# Reshaping a nanobody interface against a DUF3368 protein

Our target is a DUF3368 domain-containing protein from unclassified Candidatus Altiarchaeales: MKPLVFNSTPLIYLGKAGVLQHLKEIKGEKLTSLCVFEEVVVKGKEKSAEEAFVIEKLIEEKVIDVRAPKKEFLKPLERVPKIHKADAEVLALADELDGIAIVDDDKARKIGNLMGIENRGSIYILFRFFDCSVLDKEGLKKTFDEMVRLGWRCSTELYAAVLEEIERL

Our starting nanobody, numbered sequentially rather than by an antibody scheme, is: DVQLQESGGGLVQAGGSLRLSCAASGSLLSFFLVGWWRQAPGKEREFVARILQSGHIKLADSVKGRFTISIDSAENTLALQMNRLKPEDTAVYYCFAFDEDDYWGQGTQVTVSS

Predicted starting complex, target first:
Amino acid sequence: MKPLVFNSTPLIYLGKAGVLQHLKEIKGEKLTSLCVFEEVVVKGKEKSAEEAFVIEKLIEEKVIDVRAPKKEFLKPLERVPKIHKADAEVLALADELDGIAIVDDDKARKIGNLMGIENRGSIYILFRFFDCSVLDKEGLKKTFDEMVRLGWRCSTELYAAVLEEIERL
Amino acid sequence: DVQLQESGGGLVQAGGSLRLSCAASGSLLSFFLVGWWRQAPGKEREFVARILQSGHIKLADSVKGRFTISIDSAENTLALQMNRLKPEDTAVYYCFAFDEDDYWGQGTQVTVSS
Repeated sequence: MKPLVFNSTPLIYLGKAGVLQHLKEIKGEKLTSLCVFEEVVVKGKEKSAEEAFVIEKLIEEKVIDVRAPKKEFLKPLERVPKIHKADAEVLALADELDGIAIVDDDKARKIGNLMGIENRGSIYILFRFFDCSVLDKEGLKKTFDEMVRLGWRCSTELYAAVLEEIERL
Repeated sequence: DVQLQESGGGLVQAGGSLRLSCAASGSLLSFFLVGWWRQAPGKEREFVARILQSGHIKLADSVKGRFTISIDSAENTLALQMNRLKPEDTAVYYCFAFDEDDYWGQGTQVTVSS
């Protein structure tokens, strides 16, 4: 099983939607970077973001491991113009571990593709929850709608495509 | 502006070998990454192999153990050694380089007959 390496946005919105605790039901390693931890836990707690406490609890319970990528994987990515530091760390860690980067940002996903890093968005995690039976079809649809209502950026085309995929389940 | 030119493609029988080469107008070692992609008829372009500026190599699972990627810094060429070729390896192979922008060669045809 390939490790899953989480960026900030998936952790935030799965946390906001109240389903992030289900990560313990997905087999395999789940990791994030030091930069993501700083963003979503440390800074999130300073802003009293409820999801920050959920994410921290999962880290304390060792459901999610926090790890720094090795310099040889990180340095090339740090030189890519306009790449965010968290994106670079997540992609580097996924490359190092031969894992799957869980990223929603289009630029980060493009860079991951060019590097041959397998990458997926938050929606992939939702469907993994369905596959392991922690969400049924109704729960999956409800959670997706909730994430969009809470601010997860989704084009009209993607929204329609995801709903069609859910209906086919 | 960087120019990439592939060579070494051709027709080969299954089980055979080919060596692709990519000449670059600028130093290959200056890019964040360089590599090879391929496109079979009617399919999307797919990743084959790349080298990071750090020297770290990644190969697609479908070619591991059969393909080797390398840079000849003296000749400033990127090479792809392809062994134990299969009909499924039939594609146009593209040299590529990335820093701020994507740079792609025009491609070289590899055809593996059964």

All the structures and effects I describe are computed, not measured.

## CDR3 beside the target's Lys110

We begin with Asp102Glu, in the binder's CDR3. Against this target, the variant is predicted to be a better binder than the starting design.

Asp102 forms a salt bridge with the target's Lys110. Glutamate keeps the charge but reaches one carbon farther, and in this model it lies against the target's Leu114 instead. Other contacts shift too. The binder's Phe32 trades the target's Val80 for Lys75 and Pro76, binder Leu33 takes over from Leu52 against target Met115, and binder Ser54 loses its hydrogen bond to the backbone of target Glu72. The benefit may therefore come from a resettling of the whole interface. We carry Glu102 forward.

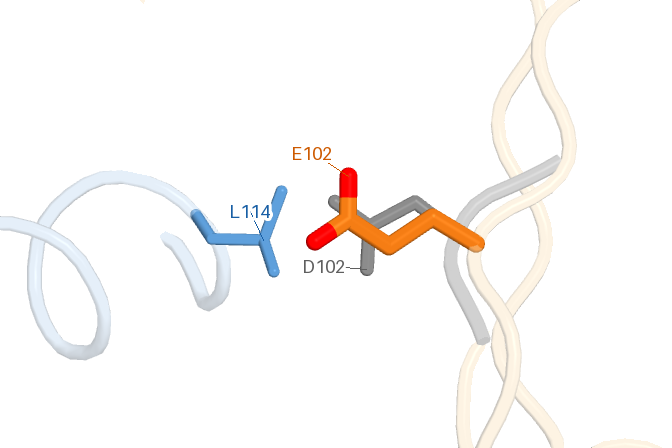
Asp102Glu beside target Leu114, with the old binder laid onto the new pose, the old side chain gray, the new one orange and the target residue blue. Only one of the repeated predictions is pictured each time, with dashes for its possible hydrogen bonds; the description keeps to bonds found in a majority of the models.

## CDR2 and the neighboring framework

Now take Ser54Asn, in CDR2. The prediction flags its affinity as lower than that of the best design so far.

In the Glu102 design, Ser54 both touches the target's Glu72 and hydrogen-bonds to it. Asparagine stays in contact but loses the bond, while the binder's Phe32 and Gln53 both let go of the target's Lys75. Asparagine can donate hydrogen bonds too, so I suspect the trouble is its size and geometry. Serine stays.

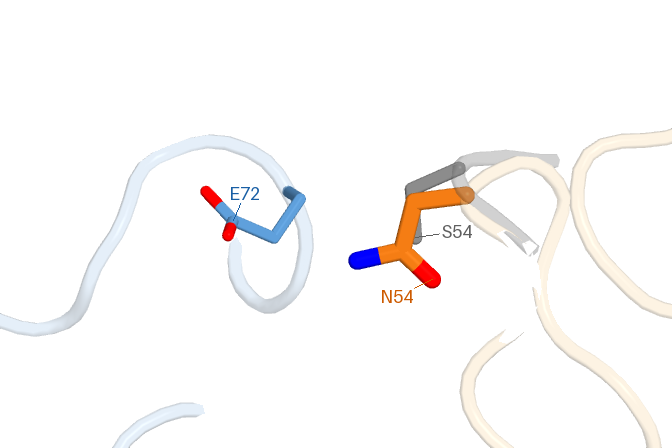
Ser54Asn beside the target's Glu72.

What about Ser54Tyr? My expectation from the modelling is that it weakens binding relative to the best design so far.

Tyrosine has a hydroxyl, as serine does, but carries it at the far end of a ring. It finds no stable partner on the target, and the same contacts with target Lys75 disappear. Together, these substitutions suggest that the spot beside the target's Glu72 suits a small hydrogen-bonding side chain.

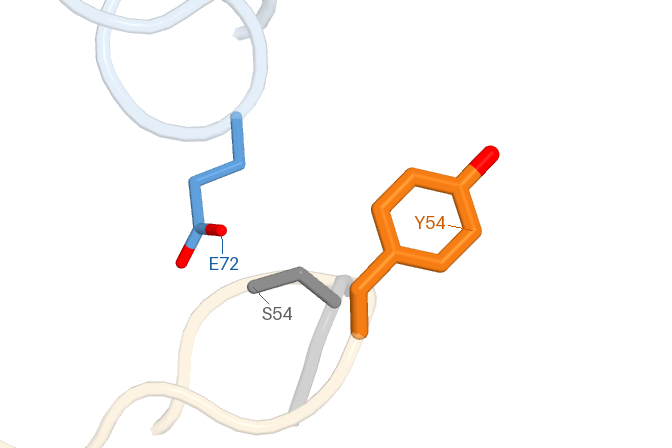
Ser54Tyr with the target's Glu72.

Next comes Arg50Pro+Ser54Asn+Phe98Leu. Its computed effect on binding is strongly unfavorable compared with the best design so far.

The binder can no longer be placed reliably, so we can reason only from what is removed. Arg50, in CDR2, forms a salt bridge with the target's Asp95, and Phe98, in CDR3, covers the target's Val80 and Met115. Proline removes the charge and constrains the backbone, leucine offers less surface than the ring, and Ser54Asn is already unfavorable alone. Any of them could contribute.

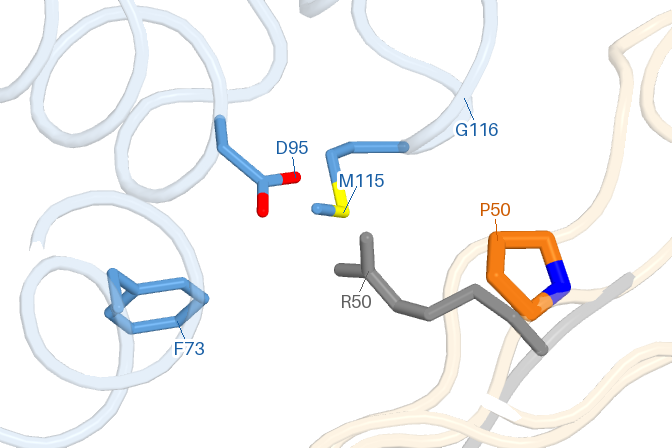
Arg50Pro, laid onto the earlier design's pose, near target Phe73, Asp95, Met115 and Gly116.

Consider Arg50Leu+Ser54Asn+Phe96Gln, which is predicted to bind far more weakly than the best design so far.

Again there is no trustworthy picture of the complex. Leucine is easier on a backbone than proline, but it cannot pair with the target's Asp95 either. Glutamine, meanwhile, puts a polar amide where the binder's Phe96 rests on the target's Leu114. Losing both a charge pair and a hydrophobic contact, on top of Ser54Asn, is a plausible explanation. We continue with Asp102Glu alone.

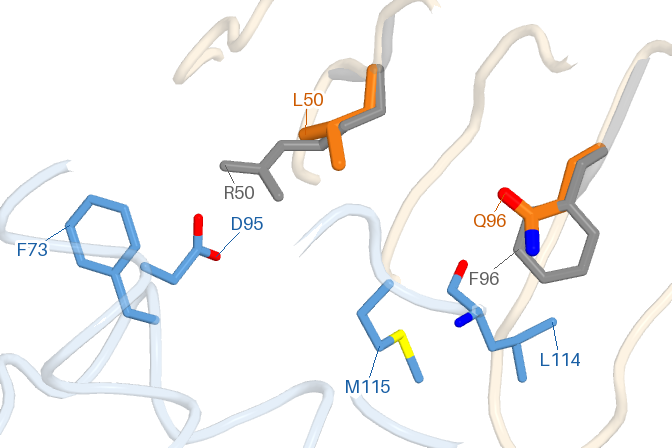
Arg50Leu+Phe96Gln, laid onto the earlier design's pose, with target Phe73, Asp95, Leu114 and Met115.

## CDR1 and the helix around the target's Pro76

We move to CDR1 with Phe32Ile. This variant is modelled as a better binder than the best design so far.

Phe32 lies across the target's Lys75, Pro76 and Arg79. Isoleucine keeps Pro76 and Arg79 and exchanges Lys75 for the hydrophobic Val80. Around it, the backbone of binder Ser30 gains a hydrogen bond to target Arg79, binder Phe47 reaches target Met115, and binder Leu52 moves from target Phe73 to Pro76. There is a price: hydrogen bonds from the binder's Gln53 to target Lys75 and from Ser54 to the side chain of target Glu72 are lost. My reading is that a compact, branched side chain lets the loop sit more snugly on this helix. Ile32 joins Glu102.

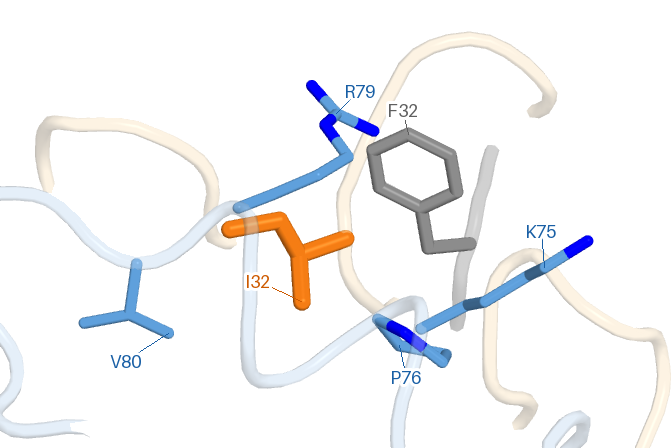
Phe32Ile among the target's Lys75, Pro76, Arg79 and Val80.

## The loops facing the target's Arg79, Val80 and Leu114

Our next design carries Phe96Trp, in CDR3. Its predicted affinity is down from the best design so far.

Tryptophan touches the target's Leu114 just as phenylalanine does, so the differences lie elsewhere. The binder's Phe47 loses target Met115, and its Phe98 loses target Ile111. Glu102, which pairs with target Lys110 in the Ile32 design, loses that salt bridge. New contacts from binder His56 to target Glu72 and from binder Lys58 to target Asp95 apparently do not compensate. The larger ring may be nudging its neighbors off the surface, and we keep Phe96.

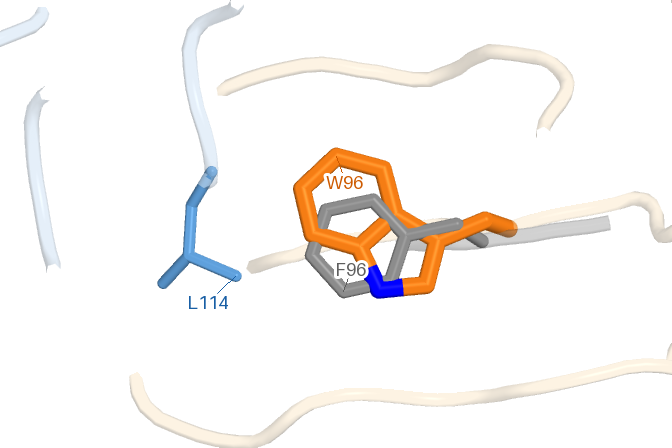
Phe96Trp against the target's Leu114.

Then we have a charge reversal in CDR3, Asp99Arg. Going by the prediction, I expect it to leave binding about unchanged.

Both side chains only graze the target's Arg79 and Pro81. You might expect a positive charge near an arginine to be costly, but this position seems too peripheral for that to matter. The best design so far keeps Asp99.

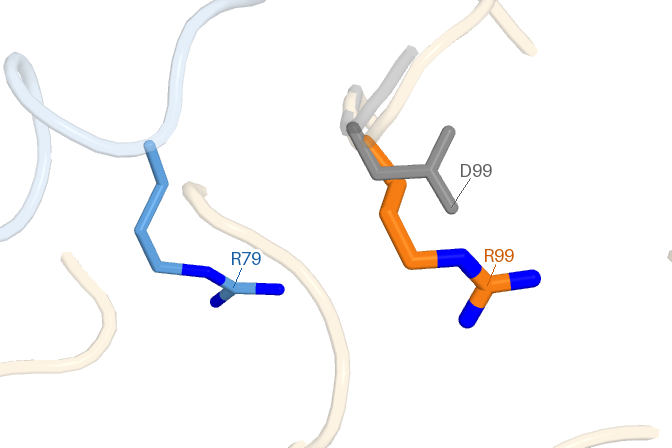
Asp99Arg near the target's Arg79.

For Ile32Lys+Leu52Lys+Ser54Asn, the computed effect on binding is heavily unfavorable next to the best design so far.

No dependable binding arrangement emerges. Before the change, the binder's Ile32 and Leu52 both rest on the target's Pro76, with Ile32 also meeting Arg79 and Val80. Lysines would bring charges onto a largely nonpolar patch, close to a positive arginine. That looks like a poor match, although Ser54Asn is present too and we cannot divide the blame.

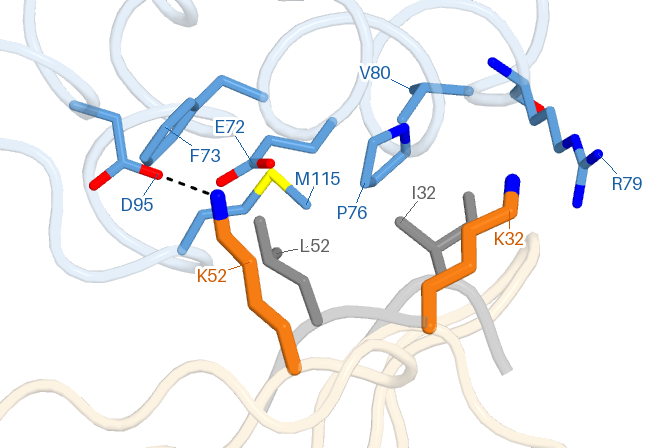
Ile32Lys+Leu52Lys with target Glu72, Phe73, Pro76, Arg79, Val80, Asp95 and Met115.

Consider now Phe96Pro, which in the modelling greatly worsens binding relative to the best design so far.

Proline gives up the contact with target Leu114 and makes no lasting one in its place. As with tryptophan, the binder's Phe47 and Phe98 lose the target's Met115 and Ile111, respectively. Binder Lys58 picks up target Asp95 and the backbone of Gly116, without rescuing the design. Proline may also distort the strand leading into CDR3. With both a larger and a smaller replacement faring worse, phenylalanine appears to be a close fit.

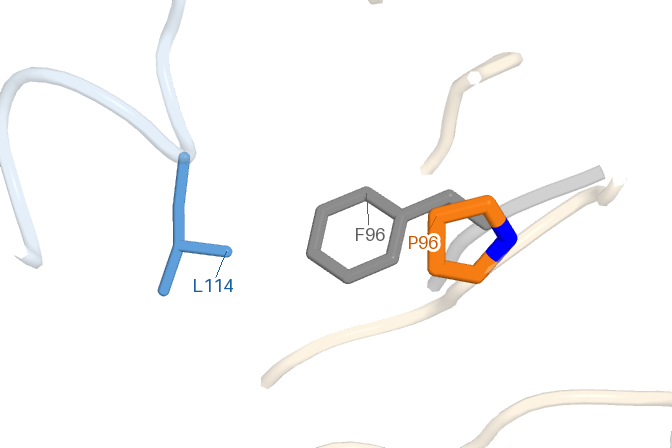
Phe96Pro beside the target's Leu114.

Back in CDR1, we have Phe31Met. This variant is predicted to be about as good a binder as the best design so far.

Either side chain merely brushes the target's Arg79. The binder's Leu52 gains a contact with target Met115, but with no evident benefit. Position 31 seems to contribute little, even though its immediate neighbor sits squarely in the interface. The mutation is not carried forward.

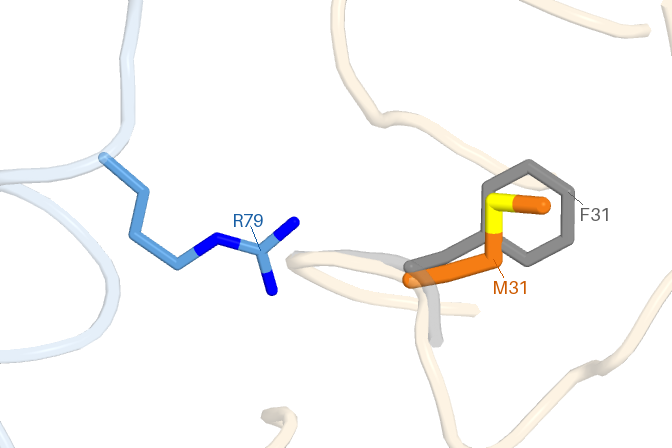
Phe31Met near the target's Arg79.

## CDR2 and CDR3 together

Now we come to Arg50Thr+Phe98Arg+Glu100Arg. Predicted affinity drops sharply from the best design so far.

The model cannot settle on a placement. In the unchanged binder, Arg50 both pairs with target Asp95 and hydrogen-bonds to the backbone of target Met115, and threonine has neither its charge nor its reach. Phe98 sits among the target's Val80, Ile111 and Leu114, an unwelcoming place for a charge, while Glu100 leans on target Pro81. I suspect the changes at 50 and 98 most, but neither is tested alone.

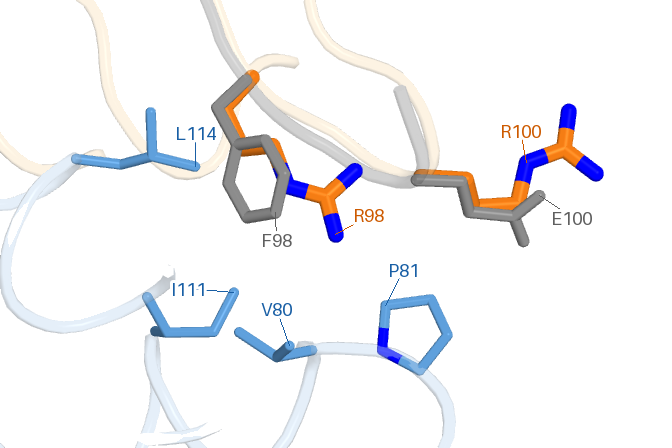
Phe98Arg+Glu100Arg, laid onto the earlier design's pose, with target Val80, Pro81, Ile111 and Leu114.

And Arg50Tyr+Phe98Asn+Asp99Glu? My expectation, again from the computation, is much weaker binding than for the best design so far.

The bound arrangement is uncertain here as well. Tyrosine offers bulk but no positive charge for the target's Asp95, and asparagine is small and polar where the binder's Phe98 covers hydrophobic surface. Asp99Glu is a mild change at a position that tolerates even arginine, so it seems the least likely cause.

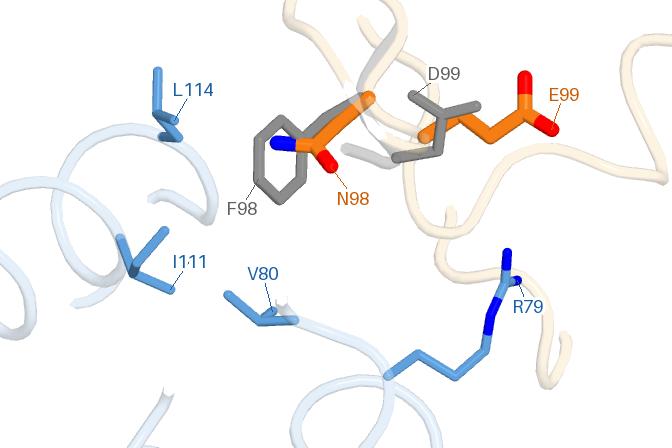
Phe98Asn+Asp99Glu, laid onto the earlier design's pose, with target Arg79, Val80, Ile111 and Leu114.

With Arg50Ala+Ser54Tyr+Glu102Tyr, the predicted effect on binding is very unfavorable against the best design so far.

We have no reliable new contacts to inspect, but each mutation replaces a polar anchor. Alanine cannot make Arg50's bonds to target Asp95 and Met115. Tyrosine at 54 is already a setback alone, and tyrosine at 102 cannot form a salt bridge with target Lys110. None of these combinations is kept.

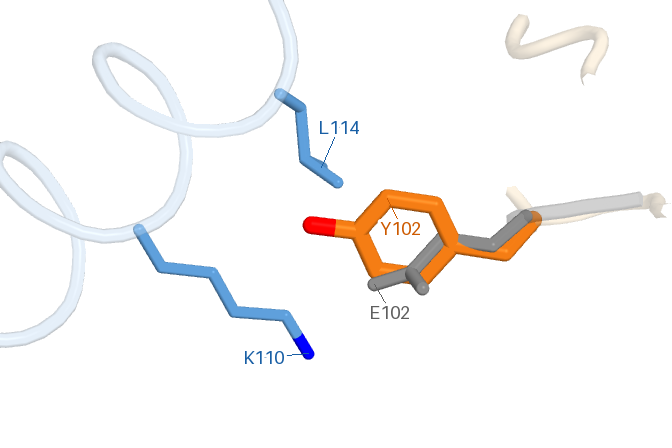
Glu102Tyr, laid onto the earlier design's pose, beside target Lys110 and Leu114.

Consider His56Val+Phe98Tyr+Asp99Arg, which is predicted to improve binding over the best design so far.

In CDR2, His56 touches the target's Phe73, whereas valine touches both Phe73 and Glu72, and the nearby binder Ser54 gains target Pro76. Tyr98 preserves the aromatic contact with the target's Val80, Ile111 and Leu114. Arg99 stays at the fringe, just skimming target Pro81. Because Asp99Arg alone makes little difference, the gain probably involves Val56, Tyr98 or the combination, and we cannot say which. All three are kept.

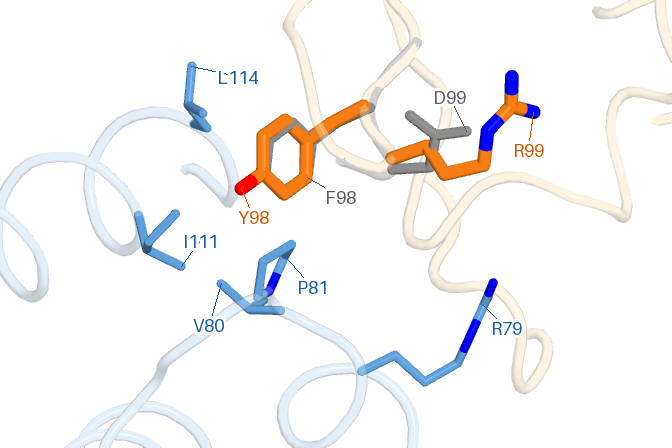
Phe98Tyr+Asp99Arg with target Arg79, Val80, Pro81, Ile111 and Leu114.

## The interface as a whole

The best design overall is Phe32Ile+His56Val+Phe98Tyr+Asp99Arg+Asp102Glu. It is predicted to bind far better than the starting nanobody, and its interface is modelled with confidence.

Here is its sequence: DVQLQESGGGLVQAGGSLRLSCAASGSLLSFILVGWWRQAPGKEREFVARILQSGVIKLADSVKGRFTISIDSAENTLALQMNRLKPEDTAVYYCFAYREDEYWGQGTQVTVSS

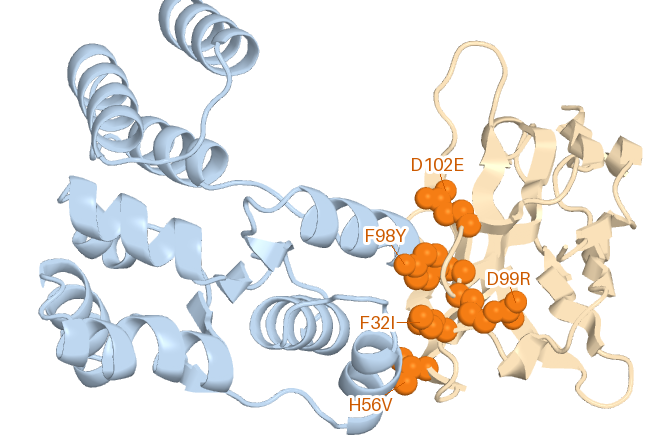
The whole final complex, with the target pale blue, the binder pale orange and the side chains that differ from the start as orange spheres.

So what does this target want? The predictions favor well-fitted hydrophobic cover for its helices. The binder's Ile32 and Leu52 meet the target's Pro76, with isoleucine preferred to phenylalanine at 32. The binder's Phe96 and Tyr98 meet the patch around target Leu114, with phenylalanine favored at 96 and either phenylalanine or tyrosine fitting at 98. Binder Leu33 and the framework's Trp37 and Phe47 extend that cover, though no mutation tests them.

Around this core, the predictions favor a small hydrogen-bonding serine at binder position 54, glutamate at 102 beside target Lys110 and Leu114, and arginine at 50 facing target Asp95. Every design that replaces Arg50 fares far worse, although always alongside other mutations. In the final model, the binder's Lys58 and Lys64 also pair with target Asp98, and its Asp61 with target Lys2. Valine is accommodated at binder position 56, while 31 and 99 tolerate the single changes tried.

The predictions argue against larger side chains at 54 and against tryptophan or proline at 96. Less directly, since the evidence comes from combined mutations, they argue against removing the positive charge at 50 or putting charged or amide side chains at the hydrophobic positions 32, 52 and 98.